# Nanobody substitutions at the surface of a Flavobacteriales ribonuclease P protein

Target, the ribonuclease P protein component from Flavobacteriales: MSYTYPKSERLKSKKDITSLFEKGKWQTCGNIRLIFTEAGASKIGVSVSKRYFKKATDRNRVKRLLRECYRLNKELFHQKFGATPHAMIFWVSAEMPKKYQLVEEDFIKLCKK

Starting binder, a 118-residue nanobody (VHH): EVQLVESGGGLVQPGGSLTLSCAASGFTFGINGMAWYRQAPGKKRELVAGIFSADYLLYMDSVKGRFTISRDNAKNSVYLQMNSLRAEDTAVYYCAASVLGERAFVYWGQGTLVTVSS

Here is the predicted structure of the unmutated complex.
């Protein structure tokens, strides 16, 4: 089992992102929202809006927490959303999570719904 | 009943501006994304701009810097500000909505015609 989040798994292509938003299905649990679709390779992205956090450092902190959740729970994620999905994971709250475990709790619940 | 009503289309000269509006009503669940699509004669419908969860924005390359999508949550409305219009922007423009738990865009307006001509 790998706990990595390599460049090859990063959802970055505008074409892939656009297709994801056009065809994907939305899911939510707590402060985490996800859009995903079946695709040919596992590519995962994260997003935190300026609407929730004005400082880039705060947004980057939350993005790192979301990436950590994916890295450490890849097996659960892929059991729920497939082996080769495209997905984008959102934090949808203005409240800064005080610790990783609070973000992970919502993430694991999303994967087990 | 669920409705999306577009307005603001019309005839405009190249270089001109228009603002399109789309009002949403009858939704009992949260709208999770709204978008503008367009379809020119003889072409397939294409995504022009979208605003999604957490204010994630998408624009097609040819409209970046000229078009701006925005949302007014109090009015359940989405807007498309179109500046520096070109003949190639001539199309029927459609508002579309995506809701939580649904795949893709399942709700569509009837469209508003934009004509860019001298």

The site on the target comprised a helical stretch from K14 to K23, a strand running from K25 to T28, further strand residues including R33, M88 and F90, and a loop carrying S49, R51 and Y52. Numbering is sequential along each chain and follows no antibody scheme.

All structures here, and all gains, losses and neutral effects, are computational estimates rather than measurements. Each mutant was made from and compared with the baseline, meaning the best design up to that point.

## The CDR loops around target F21, W26 and R51

Following L58F, the complex showed greatly impaired predicted binding. In the starting binder, L58 of CDR2 rested against target F21. The mutant could not be placed reliably on the target, so its contacts were unknown. Phenylalanine is hydrophobic like leucine, but its larger, rigid ring may have been difficult to fit beside the helix.

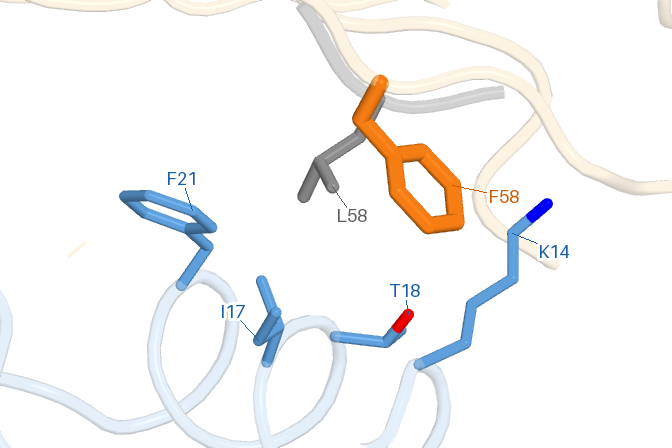
Binder L58F beside target K14, I17, T18 and F21, with the old side chain in gray, the new one in orange and target residues in blue. Throughout, dashed lines are the polar contacts of just the one model drawn; only those that persist from model to model count as bonds in the text.

The N32H/A104D mutant was predicted to be a far worse binder than the baseline. Binder N32 in CDR1 had touched target W26 and hydrogen-bonded to target R33, while A104 in CDR3 had made a backbone-to-backbone hydrogen bond with target G24. No dependable model of the new complex emerged. Histidine might have suited the arginine poorly, or aspartate might have disturbed the backbone pairing, but the two effects could not be separated.

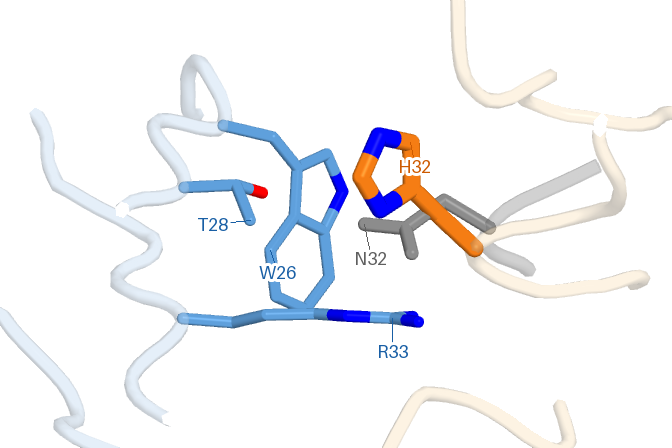
Binder N32H with target W26, T28 and R33.

The D55Y mutant was expected to bind about as tightly as the baseline and was not kept. Binder D55 in CDR2 had lain against target R51 and formed a salt bridge with it. Tyrosine retained the packing and supplied a hydrogen bond, and neighbouring binder A54 gained contact with target F90. These interactions apparently made up for the missing charge pair.

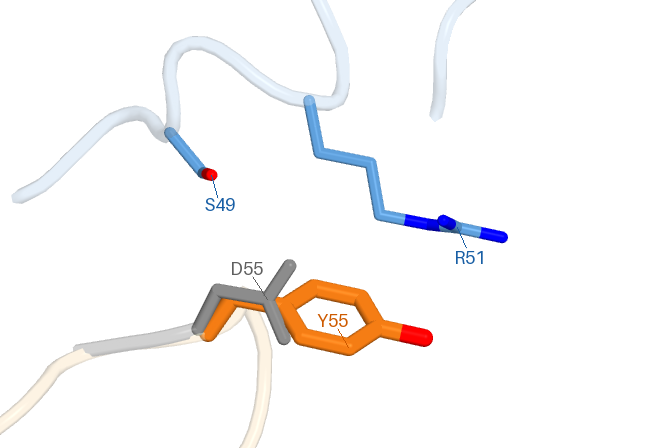
Binder D55Y with target S49 and R51.

Predicted affinity improved after S53V, and this mutant became the baseline. Binder S53 in CDR2 had contacted target W26 and hydrogen-bonded to target R33. Valine gave up that bond but reached both W26 and F90 of the target, suggesting that a small nonpolar side chain suited these aromatic surroundings better than a hydroxyl. Elsewhere, binder K64 no longer sat near the like charge of target K14, and binder D55 lost its packing on target R51 while keeping the salt bridge.

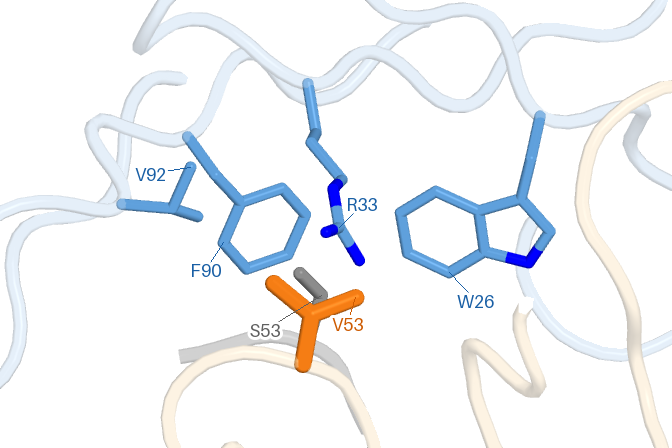
Binder S53V with target W26, R33, F90 and V92.

The computed change for V53E/Y59A was a large decrease in binding. Glutamate kept valine's contacts with target W26 and F90, reached target V92 and formed a salt bridge with target R33. Binder A59 preserved the backbone hydrogen bond that Y59 had made to target K14. Burying a carboxylate among nonpolar groups may have cost more than the salt bridge returned, although removal of the tyrosine ring could also have contributed.

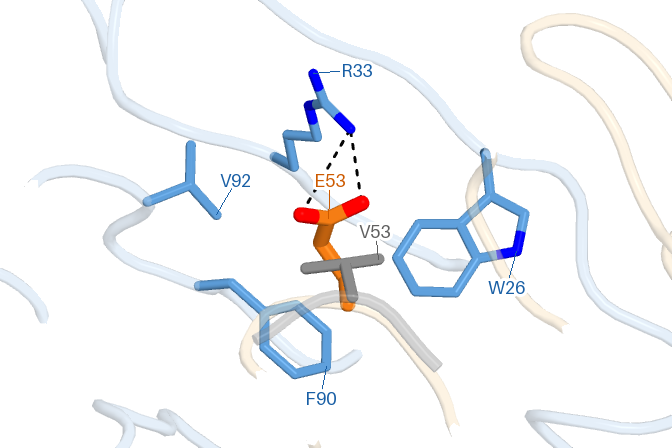
Binder V53E with target W26, R33, F90 and V92.

With N32D, predicted binding stayed put, and the baseline remained the S53V design. Binder residue 32 still leaned on target W26, and its hydrogen bond to target R33 became a salt bridge. Binder S98 meanwhile lost a hydrogen bond to target W26. The charge pair brought no evident net benefit, perhaps because aspartate is harder to strip of water than asparagine.

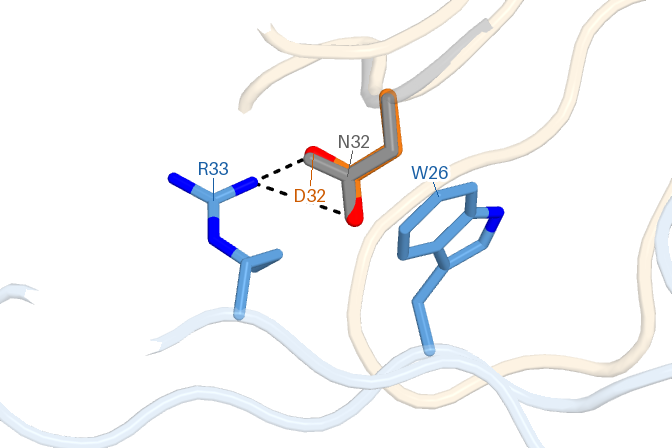
Binder N32D with target W26 and R33.

## CDR2 and CDR3 at the margins of the site

Following D55Q, the modelled complex showed impaired binding. The salt bridge from binder D55 to target R51 disappeared, and glutamine only grazed the arginine. Binder R71 was no longer close to the like charge of target R51, but that relief was evidently insufficient. Since uncharged tyrosine had been tolerated here, the likely problem was losing the interaction with nothing to replace it.

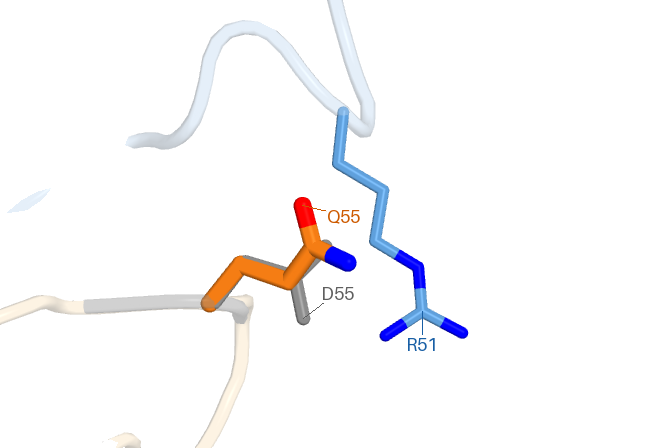
Binder D55Q with target R51.

The Y59F mutant was predicted to be as good a binder as the baseline and was not carried forward. This CDR2 position hydrogen-bonded to target K14 through its backbone, which phenylalanine did equally. The tyrosine hydroxyl therefore appeared dispensable.

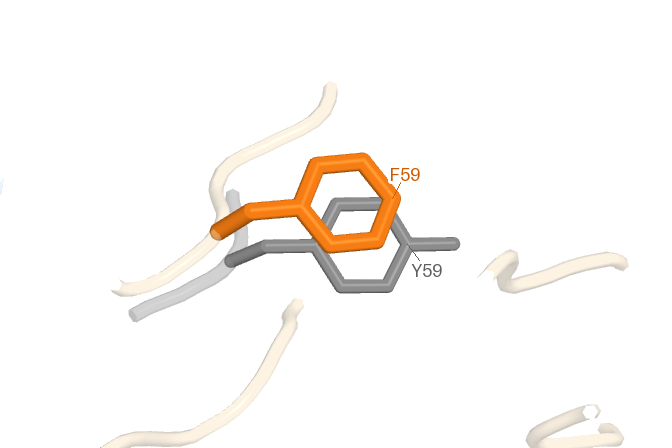
Binder Y59F, with no target residue near enough to be drawn.

The D55Q/G101W mutant was computed to bind about as tightly as the baseline. Binder Q55 again lacked the salt bridge, though this time it lay against target R51. In CDR3, tryptophan kept glycine's backbone hydrogen bond with target W26 and added side-chain contact with target Q27 and T28. Because D55Q alone had been worse, G101W seemed to compensate, plausibly through that extra surface. Neither substitution was kept.

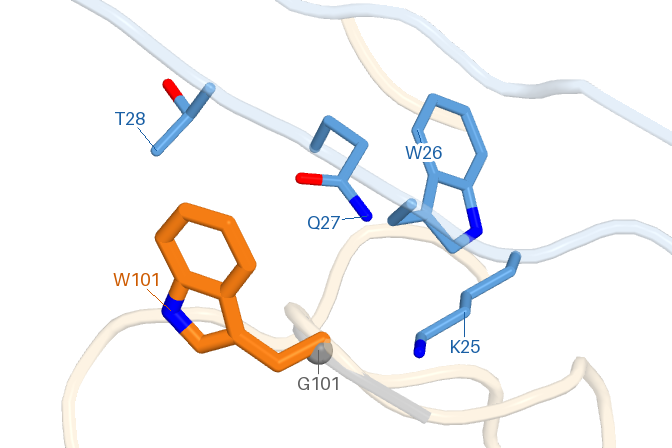
Binder G101W with target K25, W26, Q27 and T28.

Expected affinity was essentially unchanged after A54Y, so alanine stayed. Binder A54 had made a backbone hydrogen bond to target S49 and touched target Y52, whereas tyrosine lay against target R51 and Y52. Next door, binder D55 exchanged its salt bridge with target R51 for a hydrogen bond to target S49. This target loop seemed to accept alternative sets of contacts of similar worth.

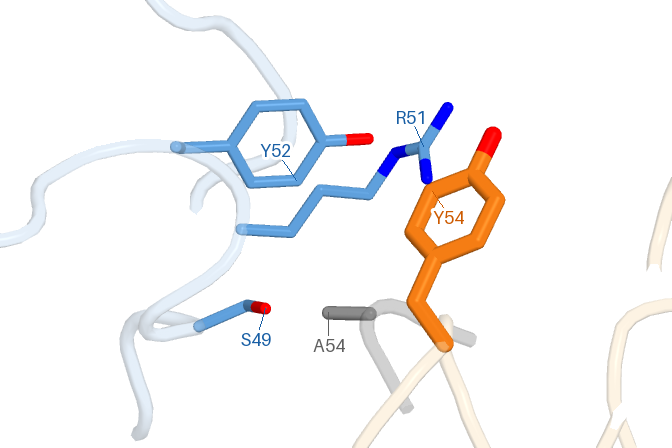
Binder A54Y with target S49, R51 and Y52.

## CDR2 against the target helix

For L58N, the predicted change was a steep decrease in binding. Asparagine hydrogen-bonded to target T18 but gave up leucine's contact with target F21, and binder framework residue Y37 stopped packing against target E22. A polar amide was probably a poor replacement for a hydrocarbon next to the phenyl ring, even with a hydrogen-bond partner available.

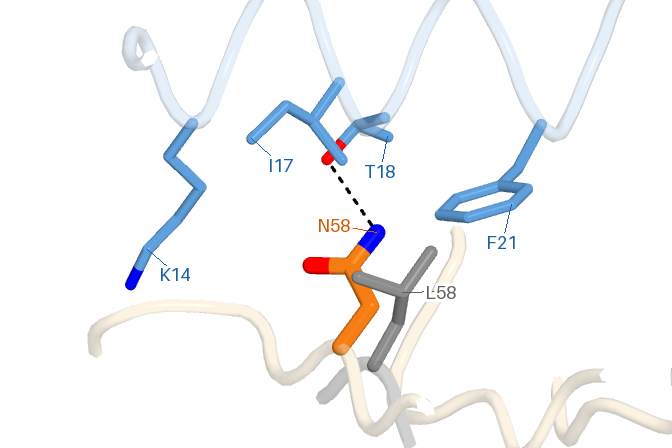
Binder L58N with target K14, I17, T18 and F21.

With L58Y, modelled binding went down sharply. Tyrosine settled against target K14 and T18 instead of F21. Packing was also lost between binder Y37 and target E22, binder A54 and target Y52, and binder Y56 and target F90. Taken with L58F, this suggested that an aromatic ring did not fit leucine's space and shifted the surrounding interface.

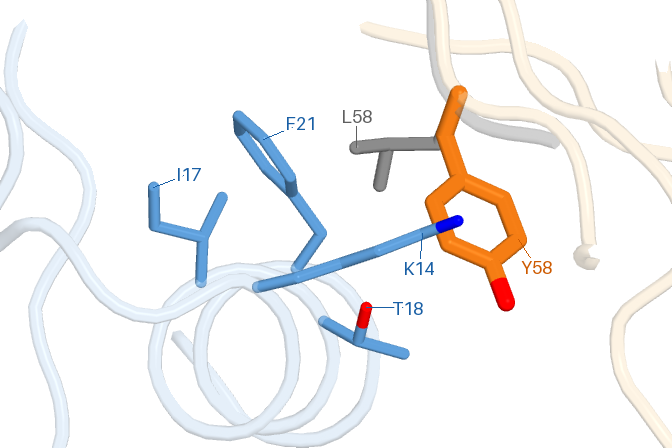
Binder L58Y with target K14, I17, T18 and F21.

Following Y56T, the complex showed severely impaired predicted binding. Binder Y56 had spanned target I17 and F21 on the helix and F90 on a strand, while threonine reached only F21. Nearby contacts rearranged, with binder A54 gaining target F90 but losing its backbone hydrogen bond to target S49. The short side chain presumably could not fill the hydrophobic space between helix and sheet. The baseline still carried only S53V.

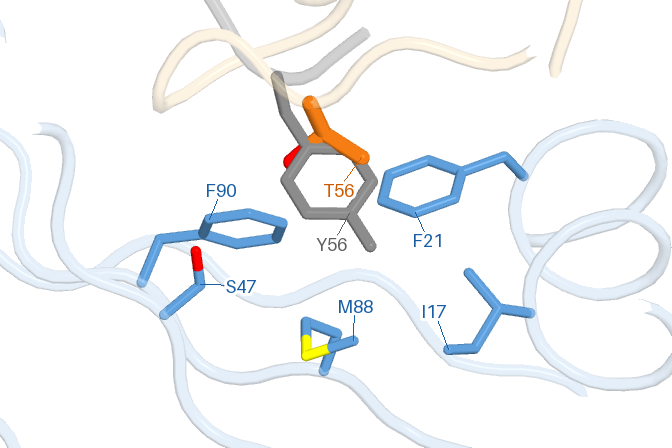
Binder Y56T with target I17, F21, S47, M88 and F90.

## CDR3 along the target strand

The S98A/L100D mutant was predicted to be a better binder than the baseline and replaced it. Binder S98 had hydrogen-bonded to target W26, which alanine scarcely reached. Binder L100 had lain across target W26, Q27 and T28; aspartate kept the Q27 contact and hydrogen-bonded to both the backbone and side chain of T28. Those polar groups may have suited a carboxylate better than leucine, but neither substitution was tried alone, so the gain belonged to the pair.

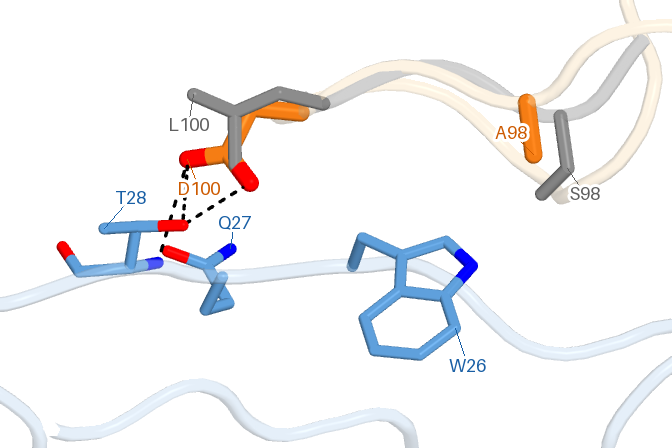
Binder S98A/L100D with target W26, Q27 and T28.

The V106P mutant was expected to bind more tightly than the baseline and was carried forward. Neither valine nor proline made lasting contact with the target, so the effect appeared indirect. Binder E102 gained a backbone-to-backbone hydrogen bond with target W26 and binder R103 came to rest on target K25, while binder N32 lost its hydrogen bond to target R33. Proline restricts backbone motion and may have held CDR3 in a shape suited to pairing with the strand.

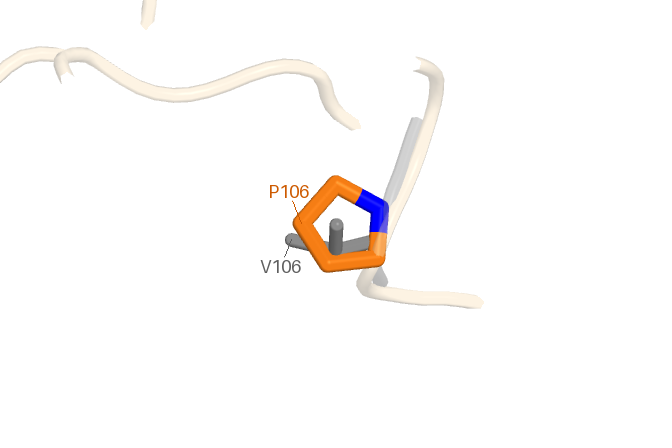
Binder V106P, with no target residue near enough to be drawn.

Computed affinity was reduced after V99L/R103K, and the pair was dropped. Binder position 99 only brushed target W26, whether valine or leucine. Binder R103 had packed against target K25, whereas lysine made only glancing contact with target K23, G24 and K25. Binder V53 also lost contact with target R33. Losing arginine's broad, flat end group was a plausible cause, though an effect of V99L could not be excluded.

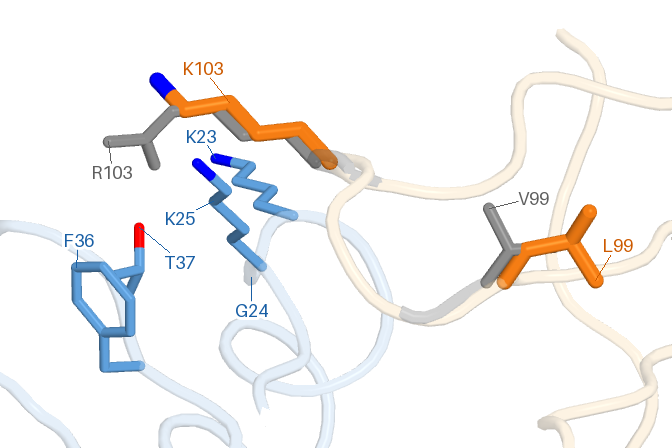
Binder V99L/R103K with target K23, G24, K25, F36 and T37.

## Binder position 58 beside target T18 and F21

For L58V, the predicted change in binding was negligible, and leucine was retained. Valine preserved the contact with target F21 and added one with target T18. Elsewhere, binder E102 traded its backbone bond with target W26 for a salt bridge with target K25, and binder Y37 and Y59 lost their hydrogen bonds to the helix. Of the replacements tried at 58, only this compact aliphatic one was tolerated, suggesting that both shape and hydrophobicity mattered.

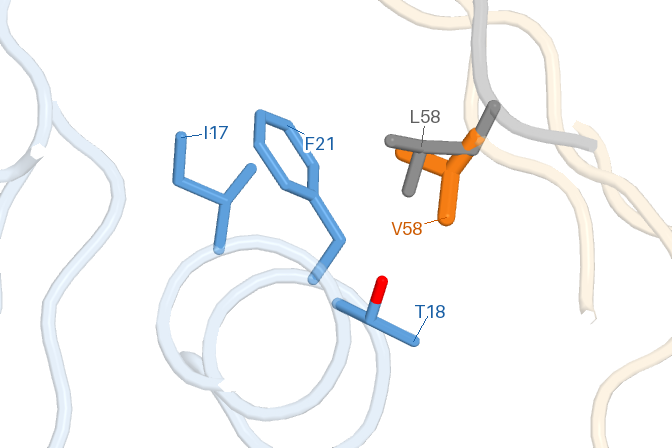
Binder L58V with target I17, T18 and F21.

## The whole interface

The best design carried S53V/S98A/L100D/V106P and was predicted to bind far better than the starting nanobody, with a confidently modelled interface.

Its sequence: EVQLVESGGGLVQPGGSLTLSCAASGFTFGINGMAWYRQAPGKKRELVAGIFVADYLLYMDSVKGRFTISRDNAKNSVYLQMNSLRAEDTAVYYCAAAVDGERAFPYWGQGTLVTVSS

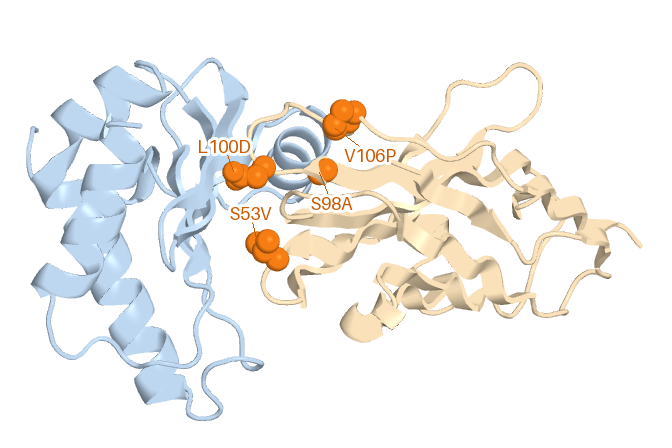
The final complex, with the target in pale blue, the binder in pale orange and the S53V/S98A/L100D/V106P side chains as orange spheres.

The predictions favored a hydrophobic CDR2 core over target I17, F21, W26, M88 and F90. On the binder, this meant a small nonpolar residue at 53, a large aromatic at 56 and leucine or valine at 58, alongside F52, which was never varied. Target R51 was served comparably by aspartate or tyrosine at binder position 55, and binder positions 32, 54 and 59 each allowed some variation.

In CDR3, the models favored backbone pairing with target G24 and W26, with alanine at 98 and aspartate at 100 taken together, arginine retained at 103 and proline at 106. They argued against aromatic or polar residues at 58, a short side chain at 56 and glutamine on its own at 55. N32H/A104D, V53E/Y59A and V99L/R103K were disfavored as pairs. An added hydrogen bond or salt bridge did not by itself ensure better predicted binding, particularly where it put a polar group into the hydrophobic core.